Designing a minibinder for protein-L-isoaspartate O-methyltransferase

The target is protein-L-isoaspartate O-methyltransferase, an enzyme that helps repair damaged proteins. The site centers on its largely hydrophobic N-terminal strand, with neighboring helices and a strand near its C-terminus. The binder is an 87-residue miniprotein with helices and a short strand.

Target sequence: MIIFVMIDPKVLDVMKKVKREDFLPDEYKKYAKADEPIPIGYGQTNSQPTTVAIMTTALDVKPHHKVLEVGTGSGWQAAILSKLARKVITIERIPELYRRAKNKLKNYKNVKVVLGNGYYGYKEEAPYDRIIVTAAARTIPKPLVEQLKDDGKMVIPVGTGVQRLLVVNKKGVIKDLGLFRFVPLHES

Starting binder: MSKEEARRRIREALPRIDEALERGNSKEAKRILAVAMGLSPDPTEEEFKKKVNKYLNKELVEKIRKILRKQFSKGKGGQFHFQYVDE

The predicted pose of the binder on its target:
């Protein structure tokens, strides 16, 4: 089977304006143009640009939407989402990555950076029009599905080792976007 | 059109697809691929997906992905993505 995905030109335009290098450690800024994941410390990566483009397109963000991102990482994906959505909530479990991302995102007025376990979402701002999970889940987290609006969607990688990137709504899986590799989503 | 003929046409079209992406014209790149598969230049997404699954094989998908990845790194292309998945 061959999976074919169109990338939204609006997403590509935003990705050109939100410079990847601004969200990378200084030693890795020179690799910003490579279509590869780039280390950011703590076993985490700034995601491959093609993966970001695919996920953001599939998420189908509208200007009035409130979006939850699980796994802030470098903050680059949150910054991209901030140009597409009304409000972005991004949650990071690793304290040092949280502090770095909060600083990088301080001038993004519609972004809230939260320290916490993203497996359980962030109920204070729920429900969400869209949820994006940037770490591999073993199974679809029930708390995240529960925090979707009735017409909401989630983009989430599911599986161990190599993941299937899924689009999910409250009724179940609605699309399979292919095989990808992500860092694990921690349930505890 | 036979799978062999379509695949030959797609292989022959790869330099033109690469060249269109080099110019930043992803719509033209998709149009060239559509025509190689025997579609109109502006097919529906459903029509395009059907022919992709009929004619492309693992070899061709990887060749196209290499072109798309190269051009994306140059700040060009990137309107579409392919992945071969064993079932």
């Amino acid at each position: 089977m061959i999976i074919f995905v169109m990338i939204d030109p609006k997403v590509l335009d935003v990705m050109k304006k939100v410079k990847r290098e601004d969200f990378l450690p200084d030693e890795y800024k020179k690799y910003a143009k490579a279509d590869e994941p780039i280390p950011i410390g703590y076993g985490q990566t700034n995601s491959q640009p093609t993966t970001v483009a695919i996920m953001t397109t599939a998420l189908d963000v509208k200007p009035h939407h409130k979006v939850l991102e699980v796994g802030t990482g470098s903050g680059w994906q949150a910054a991209i989402l901030s140009k597409l959505a009304r409000k972005v909530i991004t949650i990071e479990r690793i304290p040092e990555l949280y502090r770095r991302a909060k600083n990088k995102l301080k001038n993004y007025k519609n972004v809230k950076v939260v320290l916490g376990n993203g497996y359980y979402g962030y109920k204070e701002e729920a429900p969400y029009d869209r949820i994006i999970v940037t770490a591999a889940a073993r199974t679809i987290p029930k708390p995240l599905v529960e925090q979707l609006k009735d017409d909401g969607k989630m983009v989430i990688p599911v599986g161990t080792g190599v993941q299937r990137l899924l689009v999910v709504n409250k009724k179940g899986v609605i699309k399979d976007l292919g095989l990808f590799r992500f860092v694990p989503l921690h349930e505890s | 059109m036979s799978k062999e003929e379509a695949r030959r046409r797609i292989r022959e079209a790869l330099p033109r697809i690469d060249e269109a992406l080099e110019r930043g014209n992803s719509k033209e790149a998709k149009r060239i691929l559509a025509v190689a598969m025997g579609l109109s230049p502006d097919p529906t997404e459903e029509e395009f997906k059907k022919k992709v699954n009929k004619y492309l094989n693992k070899e061709l998908v990887e060749k196209i992905r290499k072109i798309l990845r190269k051009q994306f790194s140059k700040g060009k292309g990137g309107q579409f993505h392919f992945q071969y998945v064993d079932e």

All structures and binding changes here come from computational prediction, not from experiment. Each step makes replacements in the current lead, the best binder so far, and is judged against it.

Step 1. Binder His81 forms a backbone hydrogen bond with target Val5 and packs against Ile54. How does histidine 81 to serine look for binding? Result: Unremarkable, with predicted binding about unchanged, so the starting design remains the current lead. Serine keeps the backbone bond, which needs no particular side chain, and binder Gln83 takes up contact with Ile54, perhaps compensating.

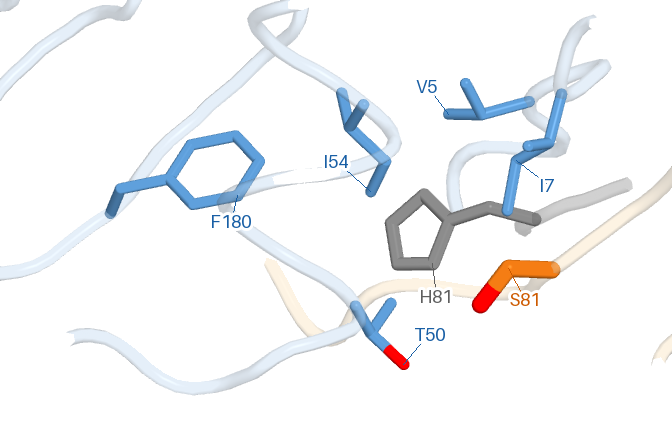
Histidine 81 to serine near target Val5 and Ile54, with the old side chain gray, the new one orange and target residues blue. In every panel, a dashed line is a polar contact in that particular model; a bond that most other predictions lack is treated as absent in the text.

Step 2. Binder Val52 packs against target Ile2, and binder Gln79 pairs with the backbone of target Ile7. Does combining valine 52 to phenylalanine with glutamine 79 to leucine hurt binding? Result: Yes, predicted binding suffers, and no reliable complex emerges. The larger ring may crowd Ile2, but either replacement could be responsible.

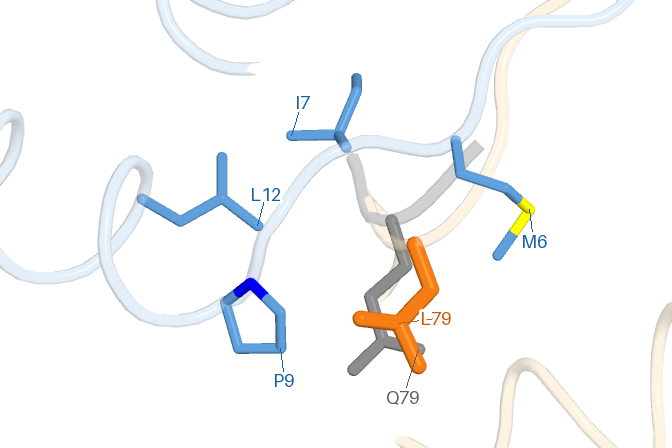
Glutamine 79 to leucine near target Ile7, Pro9 and Leu12.

Step 3. Binder Ile67 has no steady target contact, while His81 meets target Val5 and Ile54. With isoleucine 67 to leucine and histidine 81 to glutamate, does the binder hold on more tightly? Result: Seemingly not; its predicted grip stays similar, and neither replacement is kept. Leu67 still lacks a steady contact. Glu81 preserves both contacts and adds target Thr50, again suggesting a tolerant position.

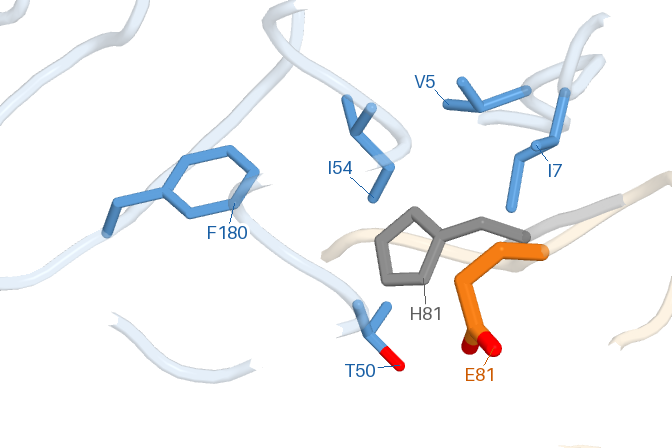
Histidine 81 to glutamate near target Val5, Thr50 and Ile54.

Step 4. Binder Ser73 grazes target Lys33, Ala34 and Asp35, while binder Phe80 rests on target Phe4 and Met6. Would serine 73 to aspartate with phenylalanine 80 to glutamine improve on the current lead? Result: No, the prediction is a large setback, with the binder's placement uncertain. Glutamine may suit this oily surface poorly, and aspartate may repel Asp35; the effects cannot be separated.

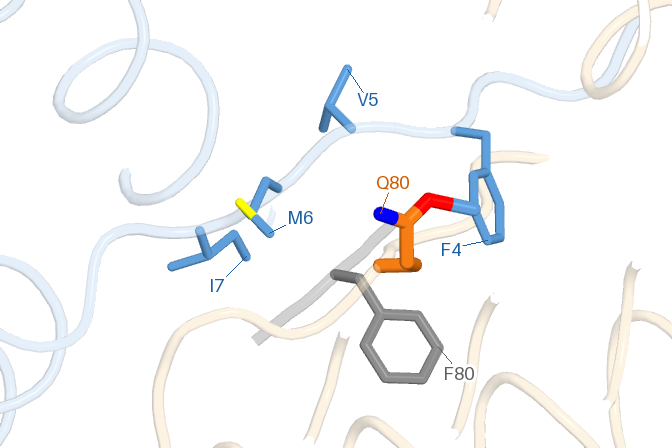
Phenylalanine 80 to glutamine near target Phe4 and Met6.

Step 5. Binder Tyr84 lies against target Ile2, and binder Glu87 against target Met1. How do tyrosine 84 to lysine and glutamate 87 to histidine look together? Result: Poor; predicted binding deteriorates, and no dependable arrangement is found. Losing aromatic cover over Ile2 is a plausible cause, though His87 may contribute.

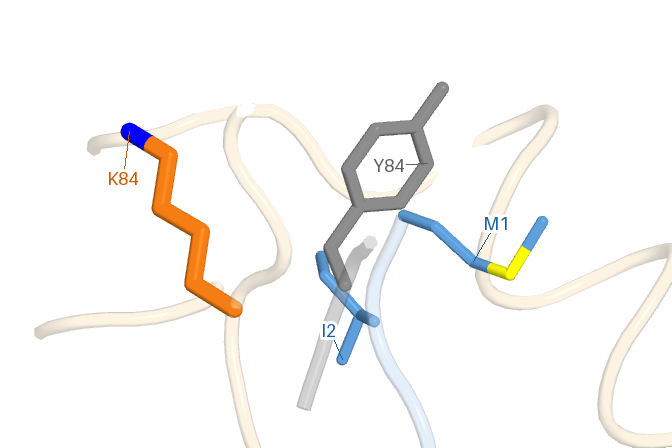
Tyrosine 84 to lysine near target Met1 and Ile2.

Step 6. Binder Gln83 pairs with target Ile3, packs on Gly178 and Leu179, and hydrogen-bonds to Leu179's backbone; binder Glu87 touches target Met1. Do glutamine 83 to glycine and glutamate 87 to leucine hurt binding? Result: Yes, predicted binding weakens, and the docking becomes doubtful. Glycine removes the side chain and may loosen the binder's strand, but it is not tested alone.

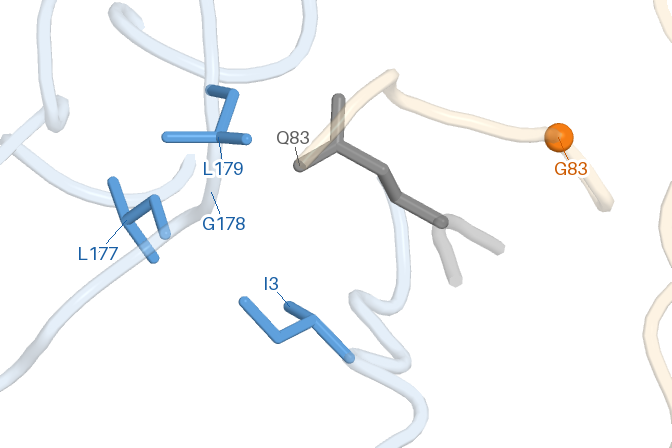
Glutamine 83 to glycine, laid onto the earlier design's pose, near target Ile3, Gly178 and Leu179.

Step 7. Binder Asn53 packs against target Ile2 and hydrogen-bonds to its backbone, and binder Arg69 leans on target Asp35. Does asparagine 53 to methionine with arginine 69 to proline give a tighter hold? Result: Seemingly not; the modelled grip loosens, leaving no trustworthy structure. Methionine cannot reproduce the amide's hydrogen bond, and proline may disrupt the binder's fourth helix. Either could explain it.

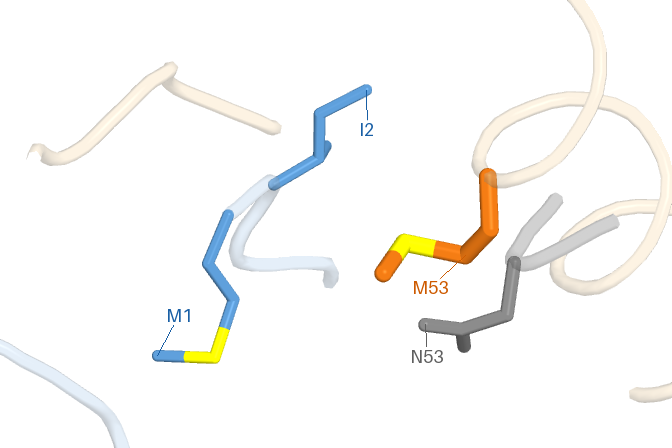
Asparagine 53 to methionine near target Met1 and Ile2.

Step 8. Binder Asn53 still contacts target Ile2. Is asparagine 53 to glutamine an improvement on the current lead? Result: Yes, a predicted improvement, and it is carried forward. Glutamine keeps the amide, the hydrogen bond and the packing, so the contacts do not explain the gain.

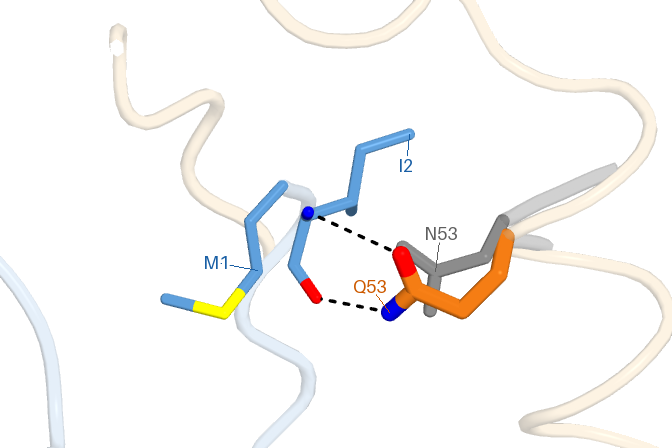
Asparagine 53 to glutamine near target Met1 and Ile2.

Step 9. Binder Val85 pairs with target Met1 and packs on Leu179, while binder Asp86 has no lasting contact. How do valine 85 to alanine and aspartate 86 to glutamate look? Result: Promising; predicted binding improves, and both join the current lead. Ala85 keeps the pairing, nestles against target Met1 and Ile3, and hydrogen-bonds through its backbone to target Arg164. Glu86 only brushes the target. A smaller residue may let the chain settle closer, though alanine's share is not isolated.

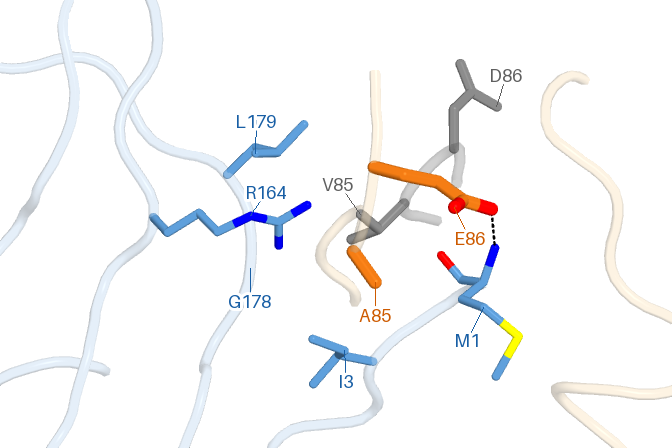
Valine 85 to alanine and aspartate 86 to glutamate near target Met1, Ile3, Arg164 and Leu179.

Step 10. Binder Phe80 packs against target Phe4. Does phenylalanine 80 to isoleucine hurt binding? Result: Yes, predicted binding falls sharply, and the binder cannot be placed reliably. Hydrophobicity alone appears insufficient here. A broad aromatic ring probably fits against Phe4 as a branched side chain cannot, consistent with glutamine's showing in step 4.

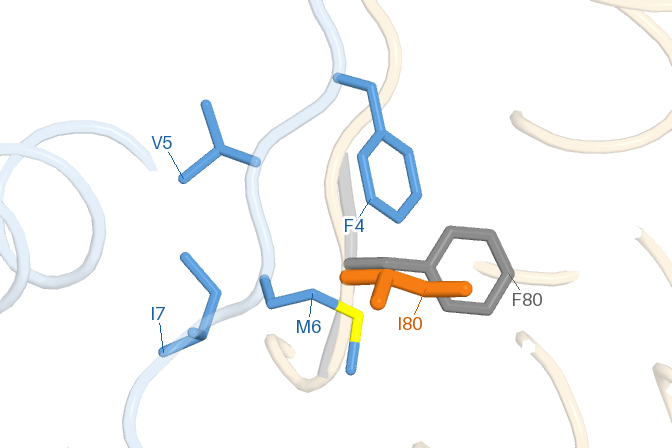
Phenylalanine 80 to isoleucine near target Phe4 and Met6.

Step 11. Binder Ser73 now hydrogen-bonds to the backbone of target Asp35, and binder Gly78 skims target Ile7 and Leu12. Does serine 73 to alanine with glycine 78 to proline tighten the hold? Result: Seemingly yes, by prediction, and both are kept. The hydrogen bond disappears and both new residues touch only lightly, but binder Phe72 gains target Ala53. Alanine may steady the binder's helix, and proline may stiffen its loop.

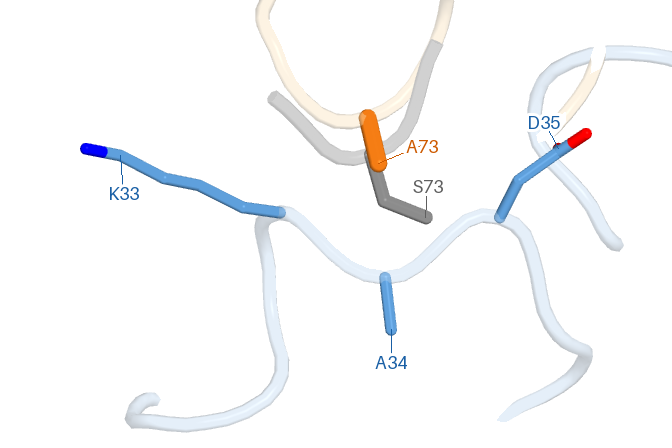
Serine 73 to alanine near target Lys33, Ala34 and Asp35.

Step 12. Binder Pro78 lightly touches target Ile7 and Leu12; binder Ala85 meets target Met1, Ile3 and Arg164. Would proline 78 to glycine with alanine 85 to isoleucine improve on the current lead? Result: No, predicted binding is far worse. Ile85 adds target Leu179 but loses the Arg164 bond, and binder Phe72 slips off target Leu12 and Thr50. Extra bulk, a floppier loop or both may be responsible.

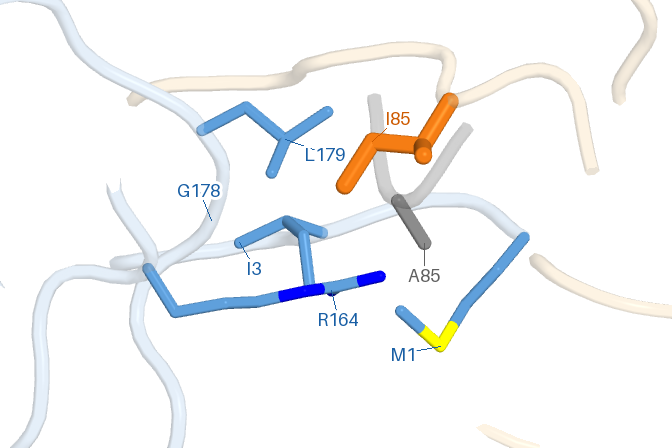
Alanine 85 to isoleucine near target Met1, Ile3, Arg164 and Leu179, with the old binder laid onto the new pose.

Step 13. Binder Glu86 makes glancing contact with target Met1 and Leu179. How does glutamate 86 to aspartate look? Result: Unremarkable, with predicted binding much the same, so glutamate stays. Asp86 forms a salt bridge with target Arg164, while binder Tyr84 loses target Ile2. These may offset each other, and exposed salt bridges often add little.

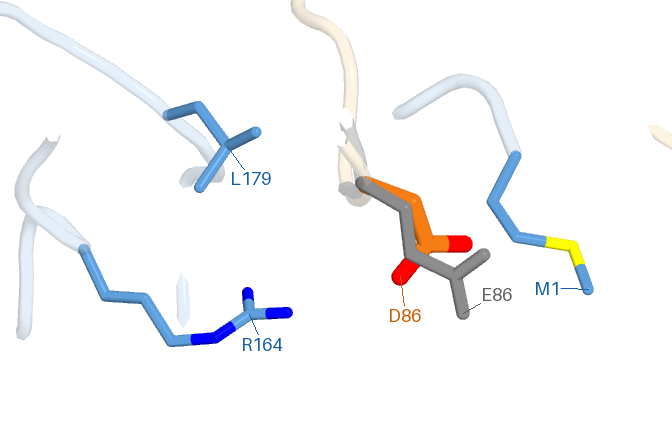
Glutamate 86 to aspartate near target Met1, Arg164 and Leu179.

Step 14. Binder Phe72 packs on target Leu12, Pro49, Thr50 and Ala53; binder Gln83 pairs with target Ile3 and touches Phe180. Do phenylalanine 72 to methionine and glutamine 83 to serine hurt binding? Result: Yes, predicted binding declines. Met72 leaves that patch for target Asp35. Ser83 keeps the pairing but trades Phe180 for a hydrogen bond to target Leu177's backbone. Lost packing at either position may be the cost.

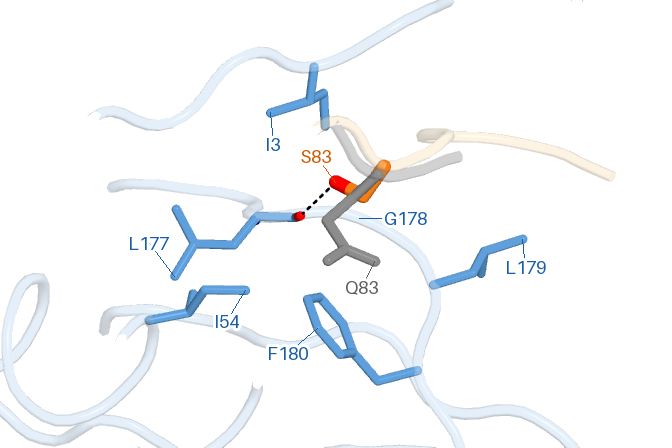
Glutamine 83 to serine near target Ile3, Leu177 and Phe180.

Step 15. Binder Gln53 packs on target Ile2 and bonds to its backbone. Does glutamine 53 to asparagine give a tighter hold? Result: Seemingly not; the predicted grip stays similar, and glutamine remains. Asparagine loses the packing but keeps the hydrogen bond. Either amide seems to serve, and glutamine's advantage in step 8 may depend on the surrounding sequence.

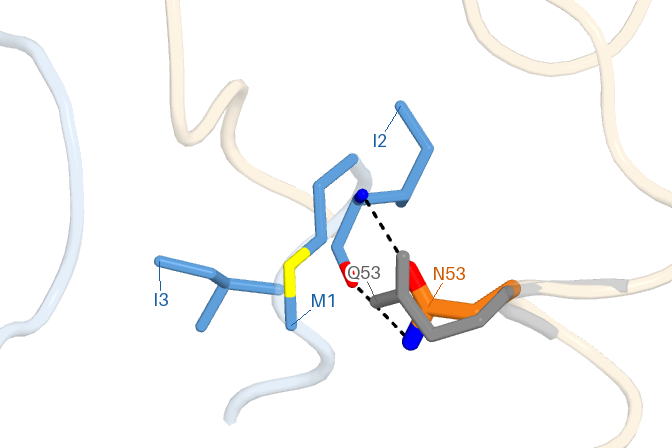
Glutamine 53 to asparagine near target Met1, Ile2 and Ile3.

Step 16. Binder Gly77 grazes target Leu12; binder His81 pairs with target Val5 and packs on Thr50 and Ile54. Is glycine 77 to proline with histidine 81 to serine an improvement on the current lead? Result: Yes, predicted binding improves, and both are kept. Pro77 packs against Leu12, while Ser81 retains Val5 and Ile54. Serine alone was neutral in step 1, hinting that proline's packing and rigidity help, though that test used an earlier design.

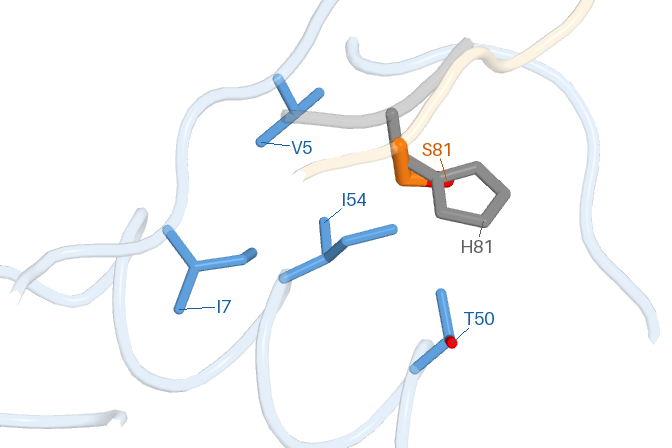
Histidine 81 to serine near target Val5, Thr50 and Ile54.

The design from step 16 is the best overall, predicted to bind far better than the start, with a confidently modelled interface. It carries Gln53, Ala73, Pro77, Pro78, Ser81, Ala85 and Glu86.

Final binder: MSKEEARRRIREALPRIDEALERGNSKEAKRILAVAMGLSPDPTEEEFKKKVQKYLNKELVEKIRKILRKQFAKGKPPQFSFQYAEE

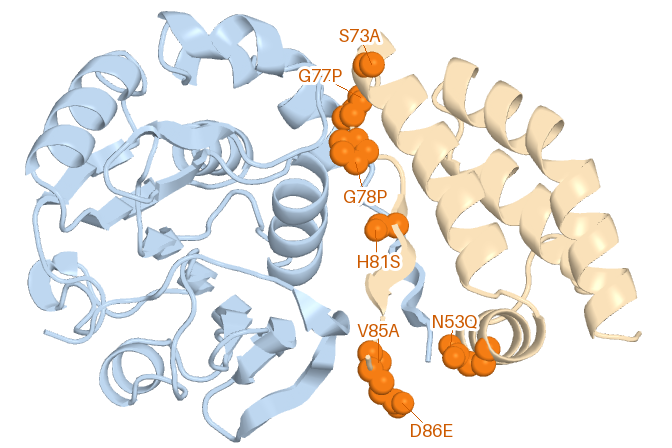
The final complex, with the target pale blue, the binder pale orange and side chains that differ from the start as orange spheres.

The predictions favor a binder that pairs with the target's N-terminal strand, with the backbones of binder positions 79, 81, 83 and 85 meeting target Ile7, Val5, Ile3 and Met1. Hydrophobic side chains cover that strand: binder Phe48, Phe80 and Phe82 on target Phe4, and binder Val52, Val61 and Tyr84 on target Ile2. The clearest side-chain preference is phenylalanine at 80.

On evidence mostly from paired replacements, the predictions also favor an amide at binder position 53, phenylalanine at 72 by target Pro49, glutamine at 83, alanine at 73 and 85, and prolines at 77 and 78. Position 81 accepts varied polar residues, and 86 takes either acid. They argue against giving up the ring at 80 and, less certainly, against losing the rings at 72 or 84, shortening 83, enlarging 52 or 85, or putting proline inside the binder's fourth helix.